Target, a bacterial DUF4145 domain-containing protein: MGNELKRDGIAEIISSYSCDACLRIIPIYWDIDGWTGQNVPVVNNPEMIMTVKEDFDFENVPDSIKSEIDEALDCLSVNAYHGFAALCRRSVQAICDNLGADGSTKVQNQITELLEMMGLDKEWEDMAKQIMLTGHDGAHPQLPEVNLKRASVLISLLQDLTYQLYTRPGKIKEAAKLRKEAIQKGK

Starting design, a 93-residue minibinder: SNADRLERTIKEFLAELERHLKEDPDNEDVKENIEIARQLIRDAREAKREGDKKRVKEVAKQAFKLVIEYAIFAKVDSPEVRNIRRNLIIVAR

Predicted structure:
């Protein structure tokens, strides 16, 4: 009874992946379409499970930017995907302002200029651009819907963007400081 | 000129670093940033003297990265430091 009851009661399965850039766990939700004769599920329809707020790595992210992202995550927690996408776009603008971009120019030009100043690669620009485009869609009811799948990709891009700018440099600097302290102990 | 703006802007950053060191005299990161900023001022002066506009832009980018690192680790988000970054972007255009 236990095996067949457990199999009949399980309609979904979760698998985990790692983001290479931010090292966060990315849980993927699968529908169970059926079972083999060996209790092995047949799965399809992968869907990223949205993480709760505590999974976003805010280490070394400036408070003003953290506040924007926190508000976006509040929207996500109540399935307000269009509001979430719009606030992610606003967060990119806050990042550009923090880095010193001229707010009188279009955000796309600000992103390109900052990429050159920071020595960032094209992928950073592409991530920021996709966040801006998806936020634009969320702000206009006649444009494509921002659903859970799009929102989950969007939060992953925003995490990668802030991780490269703020969090990774902070971790590297902390590691160097700890090594220096260990050497000074002479042991 | 952009060369004059570069030197003035890096000097403003040096003043911010010296203010920080006065408040935290044992901060080795700030001490290191001061030495790098002083070298960038020398580089800016040499680039101006040689009329090397490409070098002026390169020094501005180097200074920009240093100011960004400082702002992140010292948790500084002041209008003065933001303005320093904006002026370095202008020089690098």

The site was largely helical. Target Leu99, Met117, Met118 and Tyr166 offered a hydrophobic surface, accompanied by polar residues such as Asn98, Glu113 and Lys173. The binder met it mainly with helices 3 and 4. All structures and effects described here were computed, and none was measured experimentally. Each design was made from and compared with the reference, the best design up to that point, which was initially the starting sequence.

The first design was Phe64Leu + Phe73Trp, both in helix 3. Phe64 had rested against target Met117 and Met118, and Phe73 against target Pro169, Gly170 and Lys173. Predicted binding was much weaker, and the pair was dropped. The binder could not be placed reliably on the target, so there were no new contacts to interpret, and neither substitution could be blamed alone.

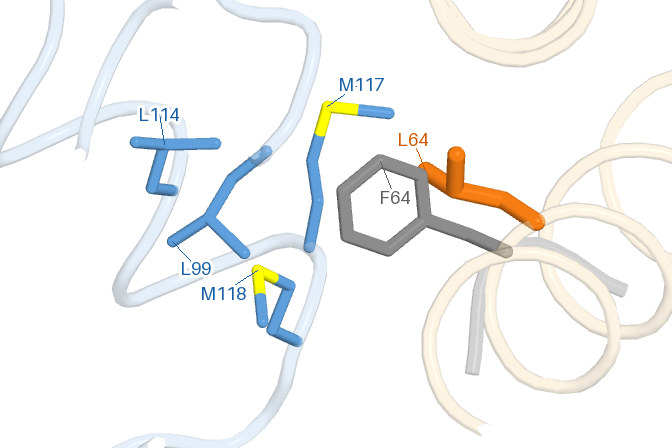
Phe64Leu with the old side chain in gray, the new one in orange, and target Leu99, Leu114, Met117 and Met118 in blue. Only one of the repeated predictions is pictured each time, with dashes for its possible hydrogen bonds; the description keeps to bonds found in a majority of the models.

Ile68His replaced a helix 3 residue that lay against target Leu99. Predicted binding became much stronger, making this design the reference. His68 kept that contact, reached target Met118 and Tyr166, and hydrogen-bonded to the backbone of target Leu165. Binder Asp77 and Arg85 also gained hydrogen bonds to target Asn98. The position probably suited a side chain that could both pack and donate a hydrogen bond, whereas isoleucine could only pack.

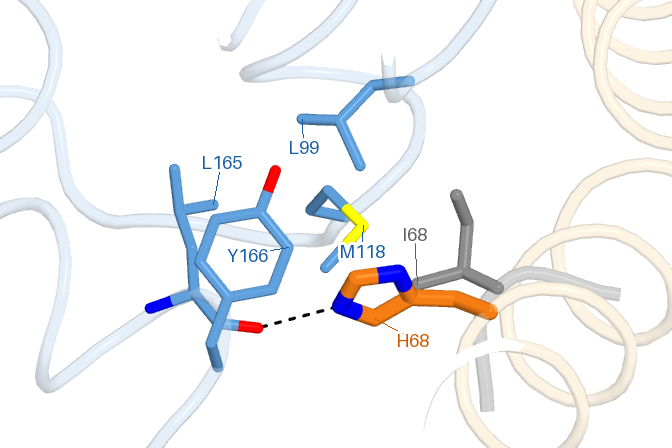
Ile68His with target Leu99, Met118, Leu165 and Tyr166.

In helix 4, Arg82Pro changed a residue that only grazed target Asp97, Asn98 and Gly100. The result was weaker predicted binding, so Arg82 stayed. Proline retained just a faint contact with Gly100, and binder Asp77 lost its hydrogen bond to target Asn98. Lacking a backbone amide hydrogen, proline may have disturbed the helix and the nearby loop.

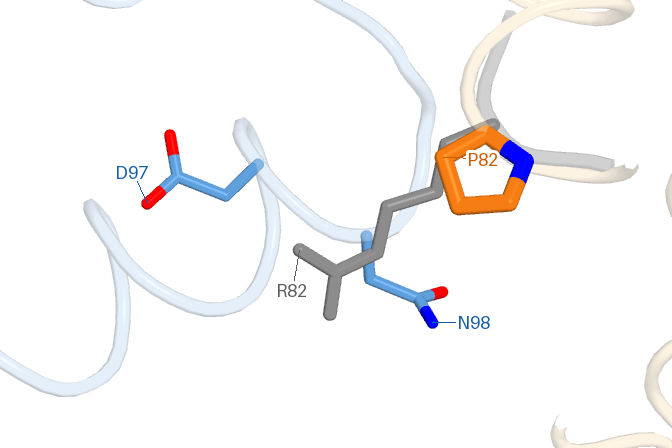
Arg82Pro beside target Asp97 and Asn98.

Lys61His altered a helix 3 residue in contact with target Met117. Predicted binding was about the same, and the reference stood. Histidine met the same methionine, suggesting that either side chain could supply this contact.

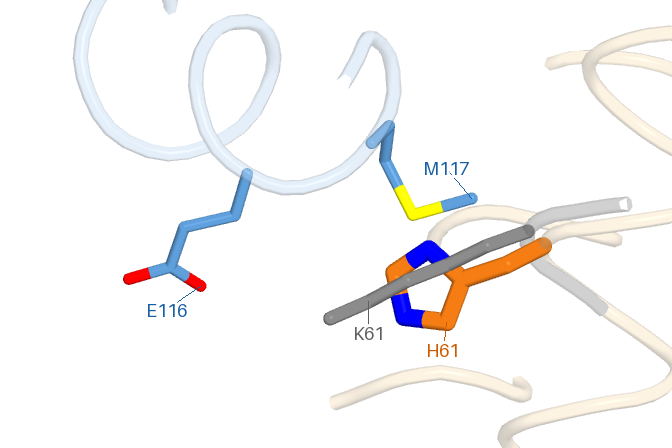
Lys61His near target Glu116 and Met117.

Phe73Val + Leu88Phe spanned helices 3 and 4. In the reference, Phe73 leaned on target Lys173, while Leu88 only brushed target Met117. The pair gave stronger predicted binding and was carried forward. Val73 still met Lys173, Phe88 remained marginal to Met117, and binder Arg86 gained packing against target Gly100. These small shifts did not clearly explain the gain, which could not be assigned to either substitution.

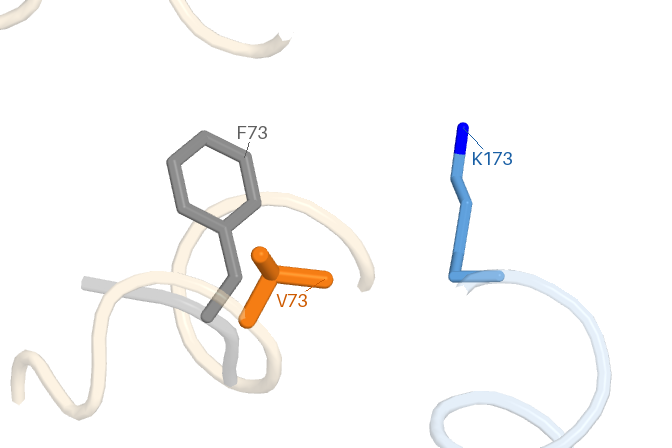
Phe73Val with target Lys173.

Lys65Tyr exchanged a helix 3 lysine that lay on target Met118. There was little change in predicted binding, and the lysine was retained. The tyrosine also packed against Met118, its ring apparently doing the same job as the lysine's hydrocarbon stem.

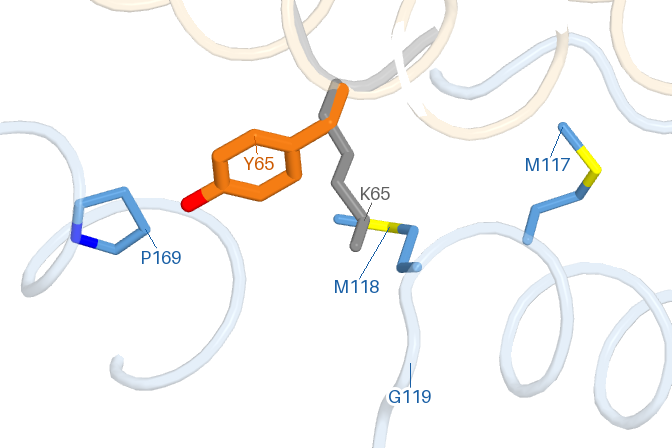
Lys65Tyr with target Met117, Met118, Gly119 and Pro169.

Arg85Lys was made in helix 4, where the arginine hydrogen-bonded to both the backbone and the side chain of target Asn98 and touched target Leu99. Predicted binding was stronger, and this design became the reference. Lys85 kept the backbone bond and the Leu99 contact but gave up the side-chain bond. The smaller charged group may have fitted more easily, though the contacts alone did not account for the improvement.

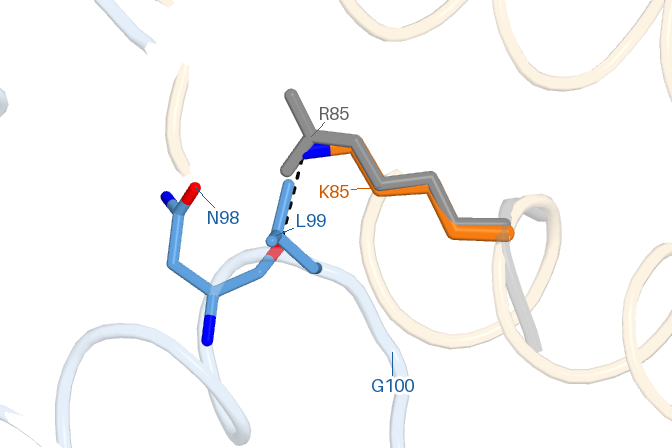
Arg85Lys beside target Asn98, Leu99 and Gly100.

His68Arg + Arg86Tyr involved two parts of the site. His68 had touched target Leu99, Met118 and Tyr166 and bonded to the Leu165 backbone. Arg86, in helix 4, had packed against target Gly100 and Asp102, forming a salt bridge with the latter. Predicted binding stayed roughly level, and neither substitution was kept. Arg68 lost Tyr166 but preserved the other contacts, including the backbone bond, consistent with a preference for a donor there. Tyr86 kept the packing, binder Arg93 took over the bridge to Asp102, and binder Lys65 left target Met118. Gains and losses may have offset each other.

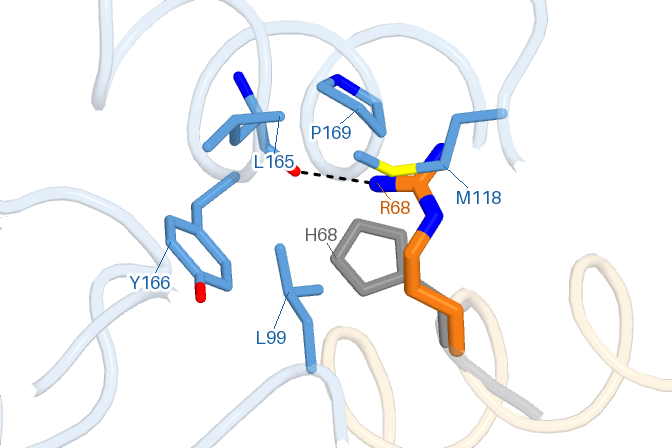
His68Arg with target Leu99, Met118, Leu165, Tyr166 and Pro169.

Phe64Tyr + Lys65Leu changed neighbors in helix 3. Phe64 had covered target Leu99, Met117 and Met118, and Lys65 had touched Met118. With predicted binding essentially unchanged, the reference remained. Both new residues preserved the methionine contacts, and Tyr64 hydrogen-bonded to the Leu99 backbone. Binder Arg86 gained a salt bridge with target Glu113, but positions 64 and 68 no longer packed against Leu99, which may have cancelled any benefit.

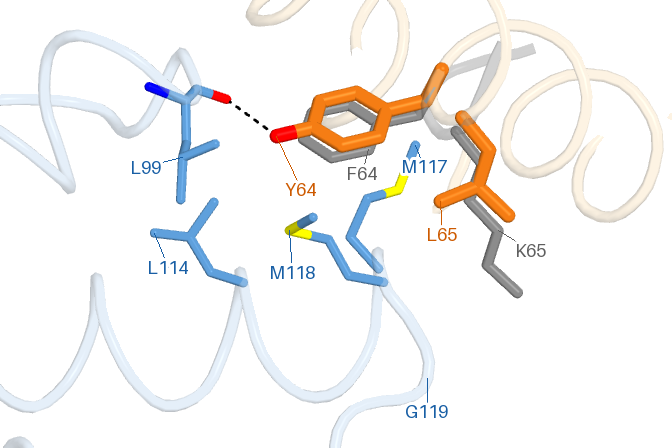
Phe64Tyr + Lys65Leu with target Leu99, Leu114, Met117, Met118 and Gly119.

Lys65Leu was also tried alone, replacing the lysine next to target Met118. It made no clear difference to predicted binding and was not adopted. Leucine touched Met118 as lysine and tyrosine had, so extra hydrophobicity seemed to offer little here.

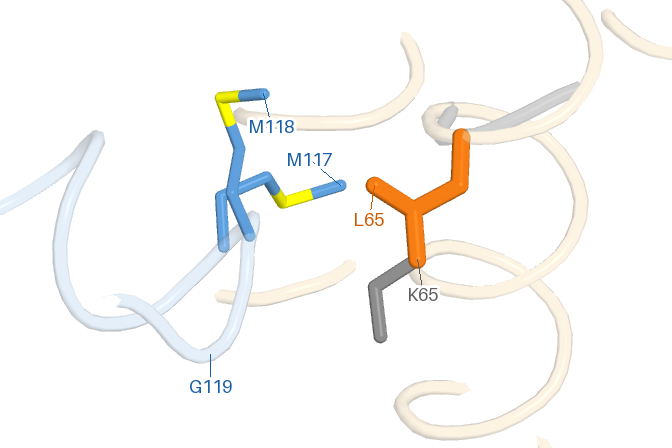
Lys65Leu near target Met117, Met118 and Gly119.

Asn33His lay in helix 2, at a residue with no persistent contact with the target. Predicted binding was similar to that of the reference, which was kept. Histidine did not settle against the target either. Binder Glu32 lost its salt bridge with target Lys180, hinting that this bridge contributed little.

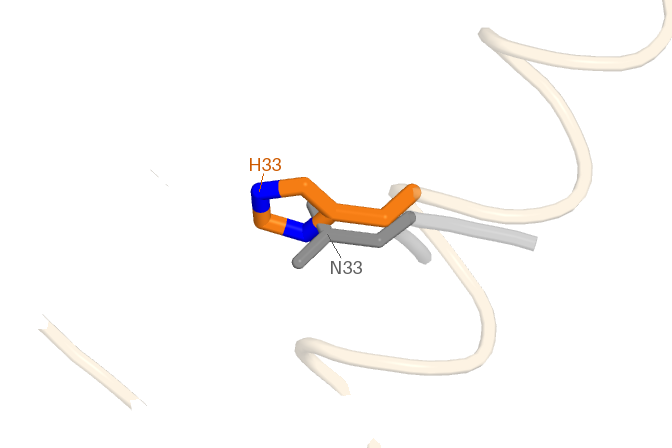
Asn33His, with no target residue close enough to be drawn.

Phe64Leu, now on its own, removed the ring that lay across target Leu99, Met117 and Met118. This weakened predicted binding, and Phe64 was retained. Leucine reached both methionines but not Leu99. Lost packing was a possible cause, although the contacts alone could not establish it.

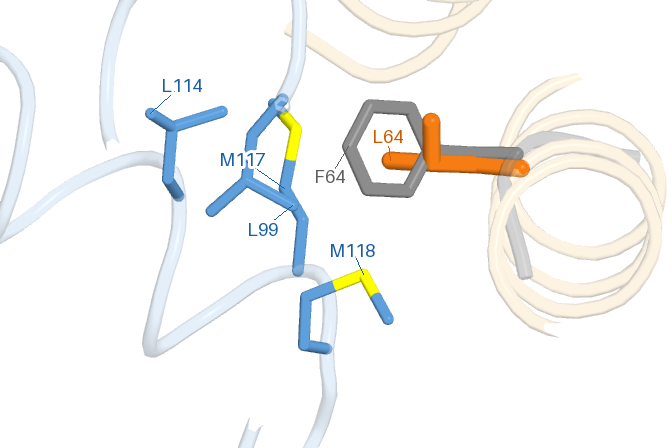
Phe64Leu with target Leu99, Leu114, Met117 and Met118.

Lys61His was repeated on the current reference, in which Lys61 still touched target Met117. Again predicted binding hardly moved, and the substitution was left out. His61 held the Met117 contact, while binder Lys65 lost its contact with target Met118 at no evident cost.

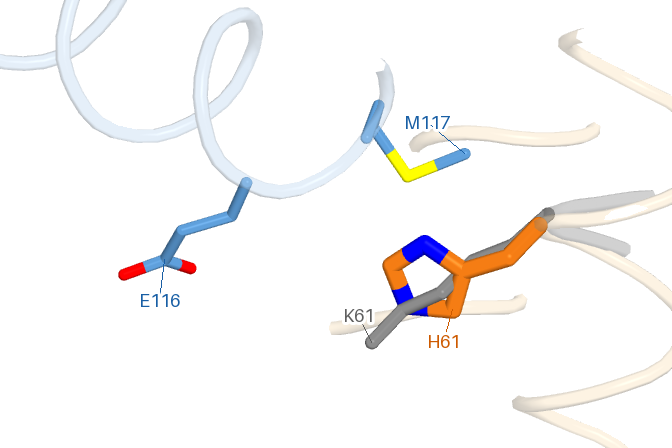
Lys61His beside target Glu116 and Met117.

Glu32Tyr + Arg86Tyr replaced charged residues in helices 2 and 4. Glu32 had formed a salt bridge with target Lys180, while Arg86 had bridged to target Asp102 and packed against it and Gly100. Predicted binding was comparable, and the pair was not carried forward. Tyr32 found no lasting contact, Tyr86 maintained the packing, and binder Arg93 again paired with Asp102, perhaps compensating for the missing arginine.

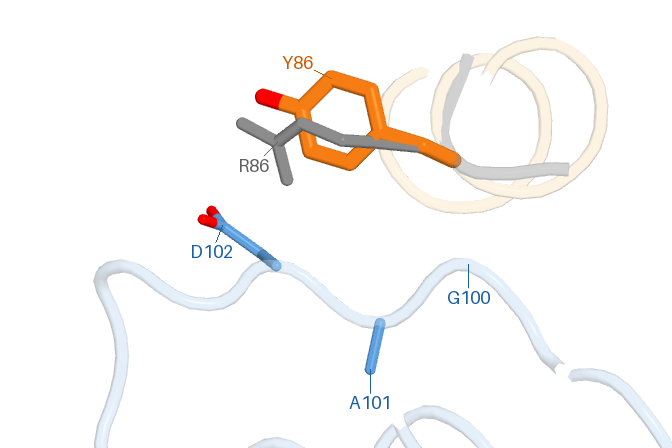
Arg86Tyr with target Gly100, Ala101 and Asp102.

Phe64Asn put a small polar side chain in place of the ring touching target Leu99, Met117 and Met118. Predicted binding remained about the same, and the reference was unchanged. Asn64 contacted only Met117, while binder Lys65 lost Met118 and binder His68 lost Leu99. Asparagine thus gave up more packing than leucine had, yet was tolerated, so the contacts did not explain the pattern at this position.

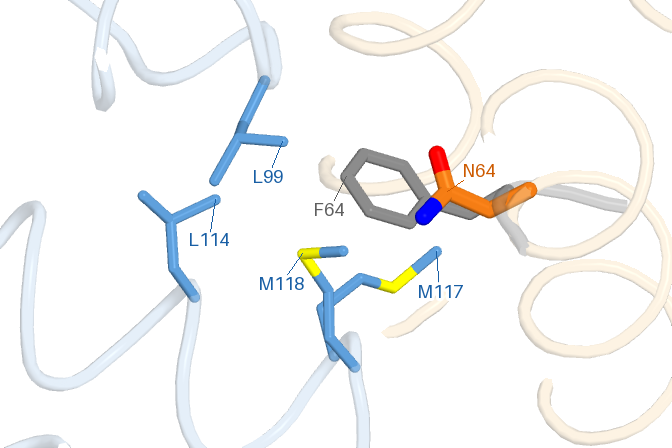
Phe64Asn with target Leu99, Leu114, Met117 and Met118.

The best design overall carried Ile68His + Phe73Val + Arg85Lys + Leu88Phe, and its predicted binding was much stronger than that of the start, with a confidently modelled interface. Its sequence was: SNADRLERTIKEFLAELERHLKEDPDNEDVKENIEIARQLIRDAREAKREGDKKRVKEVAKQAFKLVHEYAIVAKVDSPEVRNIKRNFIIVAR

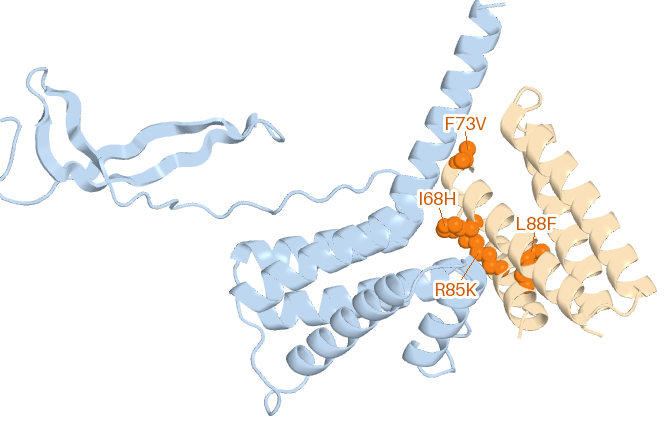
The whole final complex, with the target in pale blue, the binder in pale orange, and side chains that differ from the start as orange spheres.

The predictions favored a binder that covered the target's hydrophobic surface while hydrogen-bonding to the backbone beside it. The clearest preference was for histidine at binder position 68, packed among target Leu99, Met118 and Tyr166 and bonded to Leu165. Arginine was tolerated there alongside Arg86Tyr. At position 85, lysine was preferred to arginine next to the target Asn98 backbone, and Val73 and Phe88 were favored as a pair. Binder Phe64, Ile72, Ile89 and Ala92 supplied further packing, while Asp77, Arg82, Arg86 and Arg93 made polar contacts across target Ser64, Asn98, Asp102 and Glu113.

Binder positions 61 and 65 accepted each side chain tried against the target methionines, and the helix 2 substitutions brought no evident gain. Position 64 tolerated asparagine, as well as tyrosine together with Lys65Leu, but neither improved on phenylalanine. The predictions disfavored proline at position 82 in helix 4, leucine at position 64, and most strongly the combination Phe64Leu + Phe73Trp.